# Notebook: an antibody Fv against an Arthrobacter flavin reductase family protein

## The arginine at the center of the site

The most distinctive residue of this site is an arginine on a helix of the target, gripped by both chains of the antibody at once. The target is a flavin reductase family protein from Arthrobacter, and the binder is an antibody Fv made of a VH and a VL domain. Every structure and every verdict on binding below was computed, not measured. Residues are numbered sequentially along each chain as shown.

Target: MSPHSALPAIDAQGLMEAFAGWGSAATVVTVNGADGMPCGVGASAAGPVSQDPPLIHVTLWRSPAARRVLGNSTFAVNVLSQVQAEGARRIARGSASGLVWRNDGGVPVLSGNTATIVCAPWNVYDGGDHVLLVGEVLKYNLGAARPLVLGYGLQSGTDEGGLQPMPVLWSWGRSGL

Starting VH and VL: VH: QVQLVQSGAEVKKPGSSVKVSCKASGGSLSNHFLSWVRQAPGQGLEWMGWIAFTSGRANYAQKFQGRVIITADESSNTAYMELNSLKSEDTAVYYCAKKGYYKDSSGNYYYTDAFDIWGQGTMVTVSS VL: DIVLTQTPLSLPVSLGDQASISCRSSQSLLDYDGDNYLHWYLQKPGQSPKLLIYKASNRASGVPDRFSGSGSGTDFTLKISRVEAEDLGVYFCSQSYNVLKATFGAGTKLELK

That arginine is the target's Arg67. In the starting model, VH Asp113 and VL Asp31 both formed salt bridges with it, while VH Tyr111 and VL Tyr37 lay against it. Around it, VH CDR-H1 met the target's loop at Asn72 and Ser73, CDR-H2 reached the strand residues Pro121 and Trp122, and VL CDR-L1 covered Arg62, Ser63 and Pro64. VL CDR-L3 sat over Leu70. The starting design was the first incumbent, and each step tried a change on the incumbent of the moment.

## CDR-H1 at the Gly71 to Ser73 turn

Step 1 was VH F33P. Phe33 sat in CDR-H1, with its ring against the target's Gly71, Asn72, Ser73 and Pro121. Put simply, F33P was predicted to make this binder stick to the target just as before, so the incumbent stayed in place. Pro33 still touched Gly71, Asn72 and Ser73 but no longer met Pro121. Nearby, VH Phe53 gained a backbone hydrogen bond to Ser73, and the side chain of VH Thr54 gained hydrogen bonds to Thr74 and to the backbone of Ser73. These may have made up for the lost ring.

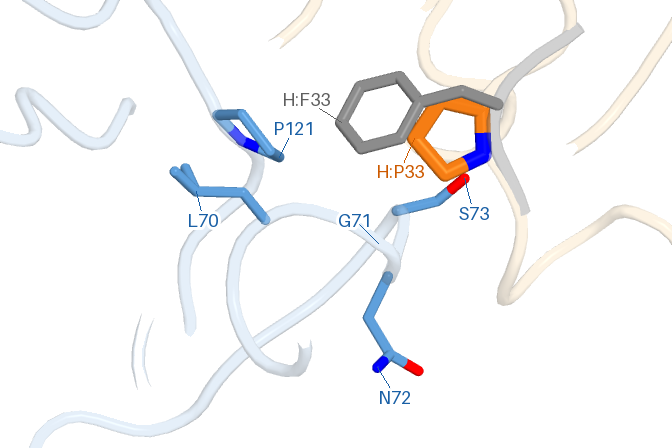
VH F33P beside target residues Leu70, Gly71, Asn72, Ser73 and Pro121, with the old side chain gray, the new one orange and the target blue. Each close-up shows one of several predicted models, with close polar atoms joined by dashes; the text counts only contacts that most of the models share.

Step 2 was VH F33A, at the same position and with the same Phe33 contacts at stake. With F33A, the binder was predicted to hold the target less firmly, and the incumbent was kept. The model did not place Ala33 reliably enough for its contacts to be read. The likely reason is size: a single methyl group offers much less surface to this turn than phenylalanine, or even proline.

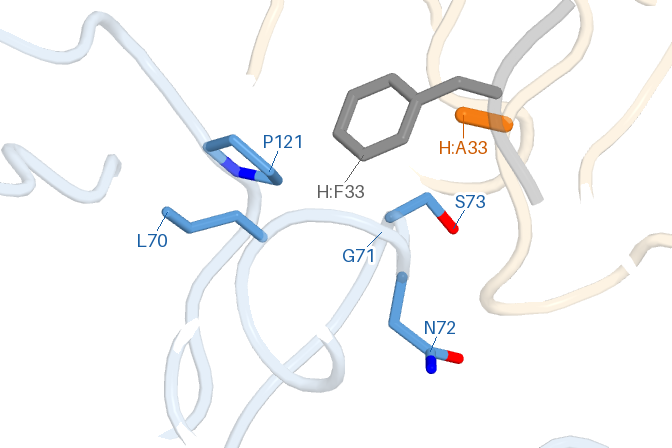
VH F33A beside target residues Leu70, Gly71, Asn72, Ser73 and Pro121.

## From CDR-H2 at Trp122 to CDR-L1

Step 3 was VH R57E. Arg57, in CDR-H2, lay against the target's Trp122. Status of R57E: predicted affinity diminished versus the incumbent, which was not replaced. No dependable contacts could be assigned to Glu57. Arginine's positive charge and length suit the face of an aromatic ring, and glutamate, shorter and negative, probably lost that match.

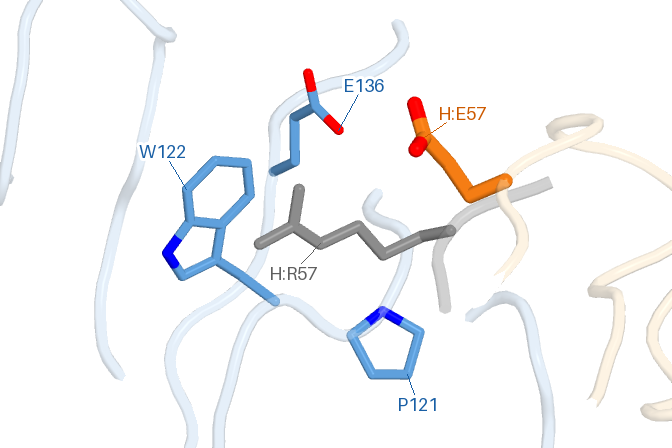
VH R57E beside target residues Pro121, Trp122 and Glu136.

Step 4 was VL D33E. Asp33, in CDR-L1, touched the target's Ser63 and Pro64. Put simply, D33E was predicted to make this binder stick to the target less tightly, and the incumbent stood. The position of Glu33 was too uncertain to describe. Since the charge was unchanged, the extra length of glutamate is the natural suspect, though the contacts do not show how it did harm.

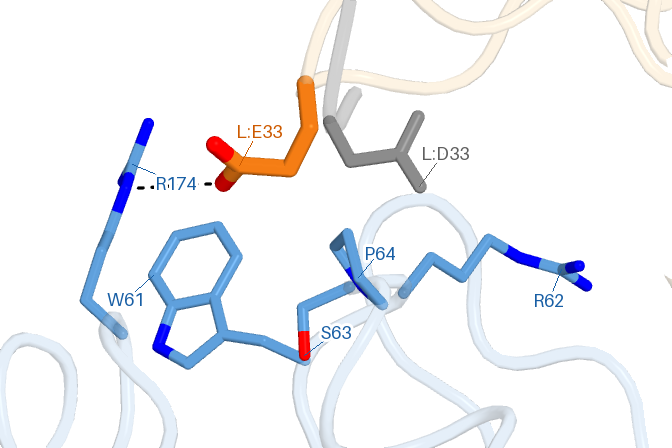
VL D33E beside target residues Trp61, Arg62, Ser63, Pro64 and Arg174.

Step 5 was VL Y37D. Tyr37, also in CDR-L1, rested against Arg67 of the target. With Y37D, the binder was predicted to hold the target less firmly, so the change was dropped. The model gave no trustworthy placement for Asp37. An acid might seem a good partner for an arginine, but here it replaced a large aromatic surface with a small side chain, and that loss probably outweighed the added charge.

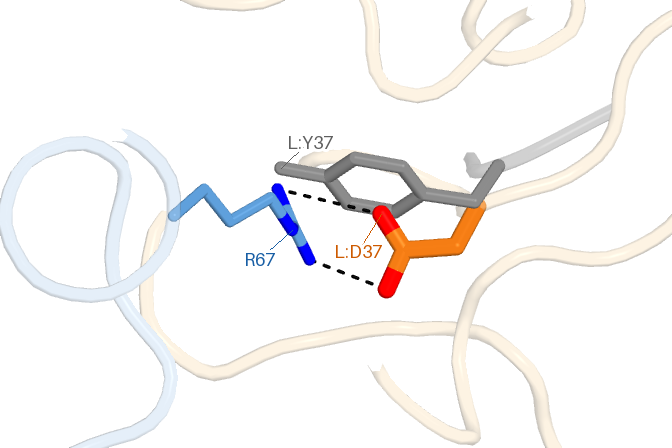
VL Y37D beside target residue Arg67.

Step 6 was VH R57N, back in CDR-H2, where the incumbent's Arg57 lay against Trp122. Status of R57N: predicted affinity diminished versus the incumbent, which remained. Asn57 could not be located with confidence. Asparagine is polar but short and uncharged, so it probably covered too little of the tryptophan.

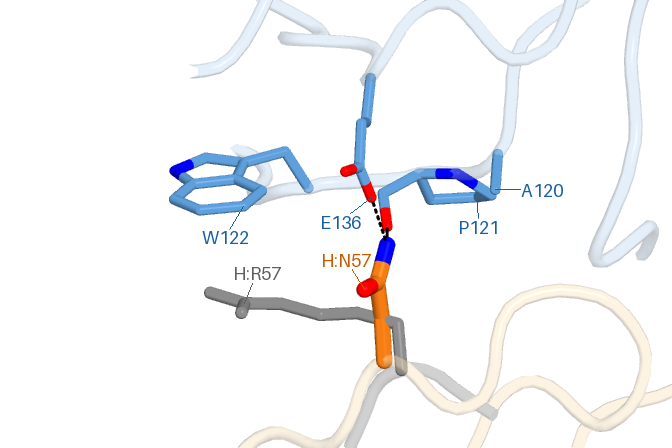
VH R57N beside target residues Ala120, Pro121, Trp122 and Glu136.

## CDR-L3 over Leu70, and its neighbor Asp31

Step 7 was VL V99F. Val99, in CDR-L3, made a small greasy contact with the target's Leu70. Put simply, V99F was predicted to make this binder stick to the target more tightly, and the design carrying it became the incumbent. Phe99 reached Ala66, Arg67 and Val131 as well as Leu70. Elsewhere, VH Arg57 gained a salt bridge with Glu136, and VL Tyr97 gained a backbone hydrogen bond to Arg62. The larger side chain probably filled a mostly hydrophobic patch that valine had left partly open.

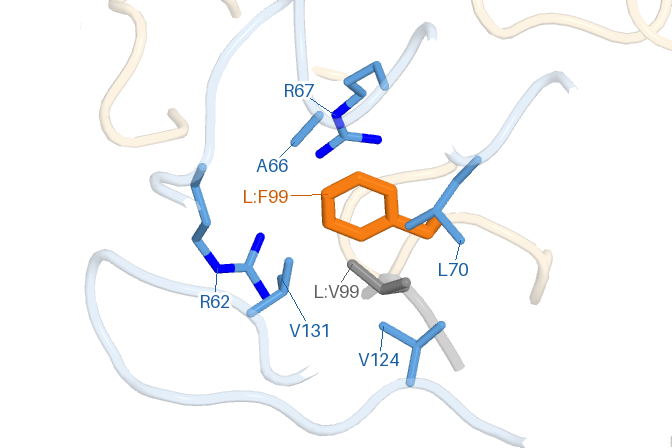
VL V99F beside target residues Arg62, Ala66, Arg67, Leu70, Val124 and Val131.

Step 8 was VL D31W. In the incumbent, Asp31 of CDR-L1 formed salt bridges with both Arg62 and Arg67 of the target. With D31W, the binder was predicted to hold the target far less firmly, and the incumbent was retained. Trp31 had no clear position in the model. The probable reason is charge: tryptophan is bulky and neutral, and it cannot replace an acid set between two arginines.

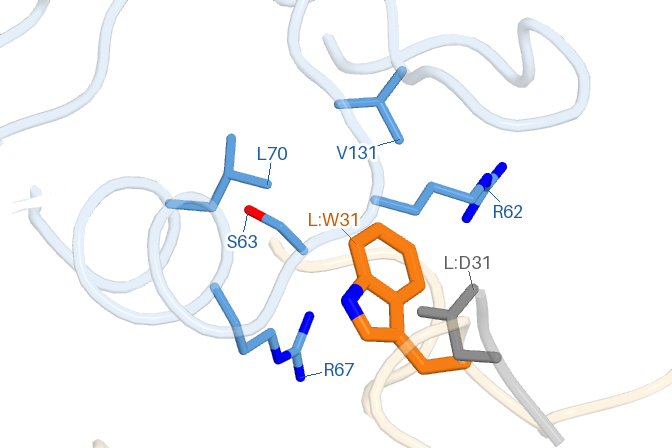
VL D31W beside target residues Arg62, Ser63, Arg67, Leu70 and Val131.

## CDR-H1 and CDR-L1 at the loops

Step 9 was VH H32A. His32, in CDR-H1, made a hydrogen bond to the target's Ser73 through its backbone, and no contact was seen from its side chain. Status of H32A: predicted affinity improved over the incumbent, and the changed design took its place. Ala32 kept the backbone hydrogen bond. Next to it, VH Asn31 rearranged: its side chain now bonded to Asn72 and to the backbone of Ser73, while it gave up a hydrogen bond to Thr74 and one from its own backbone to Ser73. Removing an idle, bulky side chain may have let Asn31 settle better, though this is only an inference.

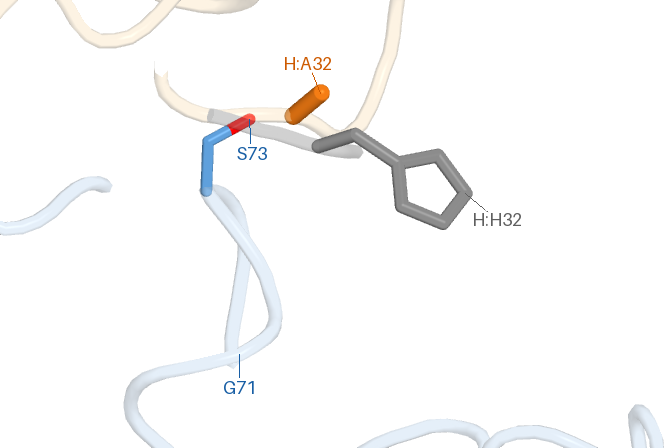
VH H32A beside target residues Gly71 and Ser73.

Step 10 was VL Y32R. Tyr32, in CDR-L1, touched Arg62, Gly128 and Asp129 of the target. Put simply, Y32R was predicted to make this binder stick to the target less tightly, and the incumbent held its place. Arg32 still met Arg62 and Asp129 but lost Gly128. Across the interface, VH Asn31 lost its backbone-to-backbone hydrogen bond with Ser73, and VH Thr54 lost hydrogen bonds to Ser73 and Thr74. Setting one positive charge against another, at Arg62, is the likely fault, even with Asp129 close by.

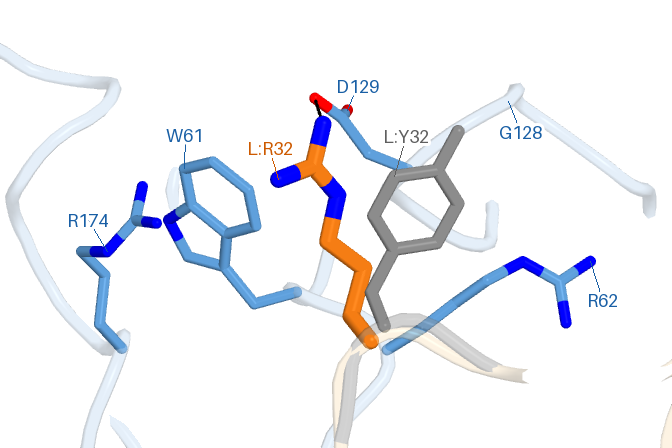
VL Y32R beside target residues Trp61, Arg62, Gly128, Asp129 and Arg174.

## CDR-H2, CDR-H3 and CDR-L3 around the strands

Step 11 was VH R57M. By now the incumbent's Arg57 both lay against Trp122 and formed a salt bridge with the target's Glu136. With R57M, the binder was predicted to hold the target far less firmly, so the change was not kept. Met57 still touched Trp122, but the salt bridge was gone, and VH Asn31 lost its contacts with Asn72 and its side-chain bond to the backbone of Ser73. Methionine has length and grease but no charge or hydrogen-bonding group to offer, which probably explains much of the drop.

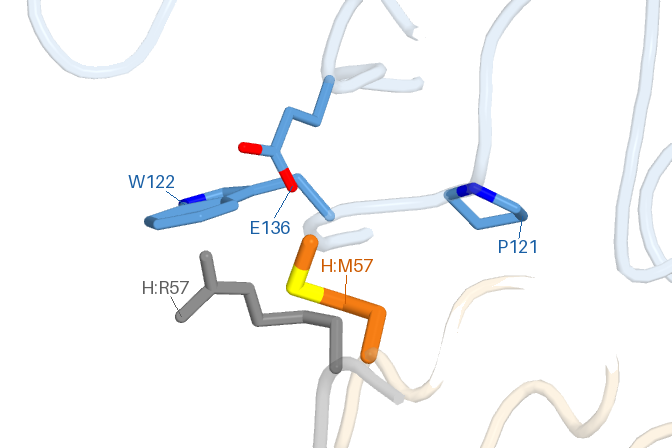
VH R57M beside target residues Pro121, Trp122 and Glu136.

Step 12 was VH Y109K. Tyr109, in CDR-H3, lay against the target's Ala34 and Asp35. Status of Y109K: predicted affinity improved over the incumbent, and the new design was carried forward. Lys109 itself kept only Ala34, with no salt bridge to Asp35 in the model. The gains were elsewhere: VH Trp50 met Trp122, VH Asn59 bonded to Asn123, and the side chain of VL Lys101 bonded to the backbone of Val124. Lysine's own contacts do not explain the improvement.

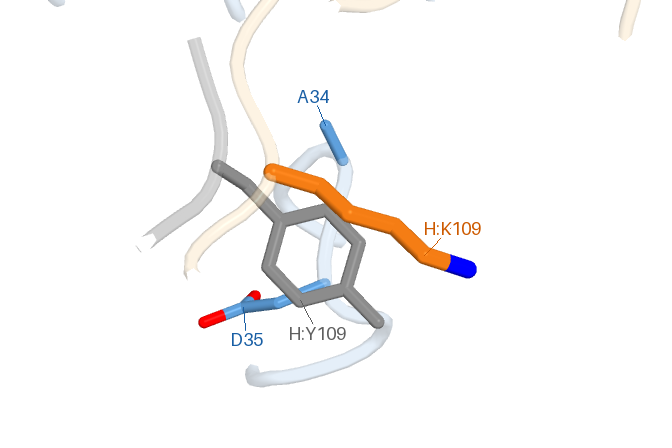
VH Y109K beside target residues Ala34 and Asp35.

Step 13 was VL F99V, which put valine back in CDR-L3. Phe99 touched Ala66, Arg67, Leu70, Val124 and Val131 of the target. Put simply, F99V was predicted to make this binder stick to the target far less tightly, and the incumbent kept phenylalanine. Val99 touched only Leu70. VH Ser30 gained a backbone hydrogen bond to Ser73, but VH Trp50 lost Trp122, VH Tyr111 lost Ala34, and VL Asn98 lost a hydrogen bond to Arg62. Valine is probably too small to cover this patch.

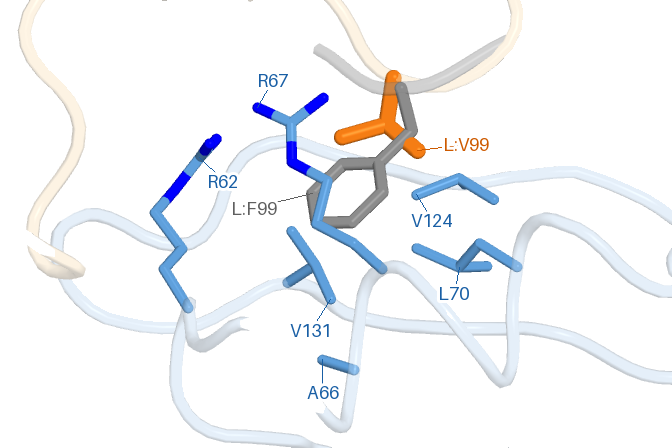
VL F99V beside target residues Arg62, Ala66, Arg67, Leu70, Val124 and Val131.

Step 14 was VH R57H. Arg57 touched Trp122 and Glu136 and formed a salt bridge with Glu136. With R57H, the binder was predicted to hold the target more firmly, and this design became the incumbent. His57 gave up Glu136 but stayed against Trp122, and its side chain formed a hydrogen bond to that residue's backbone. VH Asn31 regained a hydrogen bond to Thr74, while VL Lys101 lost its bond to the backbone of Val124. Histidine is both aromatic and polar, which probably suits Trp122 well enough to offset the missing salt bridge.

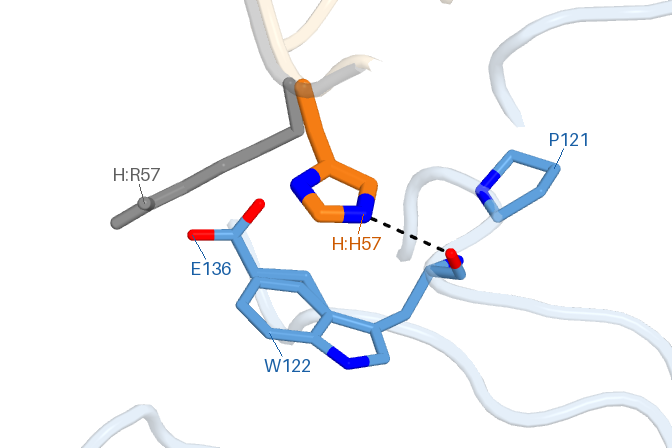
VH R57H beside target residues Pro121, Trp122 and Glu136.

## What this target wants from a binder

The best design overall was the one from step 14, carrying VH H32A, R57H and Y109K with VL V99F. It was predicted to bind far better than the starting design, through a confidently modelled interface.

Final VH and VL: VH: QVQLVQSGAEVKKPGSSVKVSCKASGGSLSNAFLSWVRQAPGQGLEWMGWIAFTSGHANYAQKFQGRVIITADESSNTAYMELNSLKSEDTAVYYCAKKGYYKDSSGNKYYTDAFDIWGQGTMVTVSS VL: DIVLTQTPLSLPVSLGDQASISCRSSQSLLDYDGDNYLHWYLQKPGQSPKLLIYKASNRASGVPDRFSGSGSGTDFTLKISRVEAEDLGVYFCSQSYNFLKATFGAGTKLELK

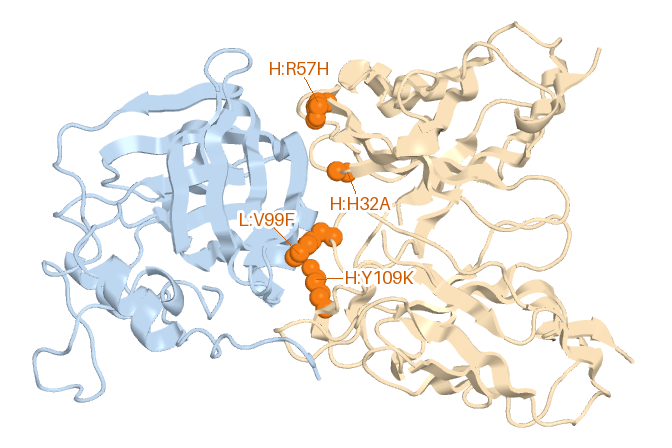
The whole final complex, with the target pale blue, the binder pale orange and the side chains that differ from the start shown as orange spheres.

The predictions favor acids facing the target's arginines. VL Asp31 paired with Arg62 and Arg67, and replacing it with tryptophan was among the costliest changes. VH Asp113 also paired with Arg67, but it was never varied. Charge alone is not enough, since aspartate could not stand in for Tyr37, and an added arginine at VL 32 was predicted to hurt beside Arg62. At VL 33, aspartate was preferred to the longer glutamate.

Over Ala66, Leu70 and Val131, the predictions favor a large aromatic side chain at VL 99. This is the best-supported lesson, because phenylalanine helped when added and its removal cost a great deal.

Against Trp122, VH 57 needs a side chain that can both cover the ring and offer polar or charged chemistry. Arginine served and histidine was predicted to serve better, while glutamate, asparagine and methionine all fell short.

At the Gly71 to Ser73 turn, the predictions favor keeping some bulk at VH 33, where proline matched phenylalanine but alanine did not. At VH 32 a small residue was enough, as the useful bond came from the backbone. Lysine at VH 109 was also favored, for reasons the contacts leave open.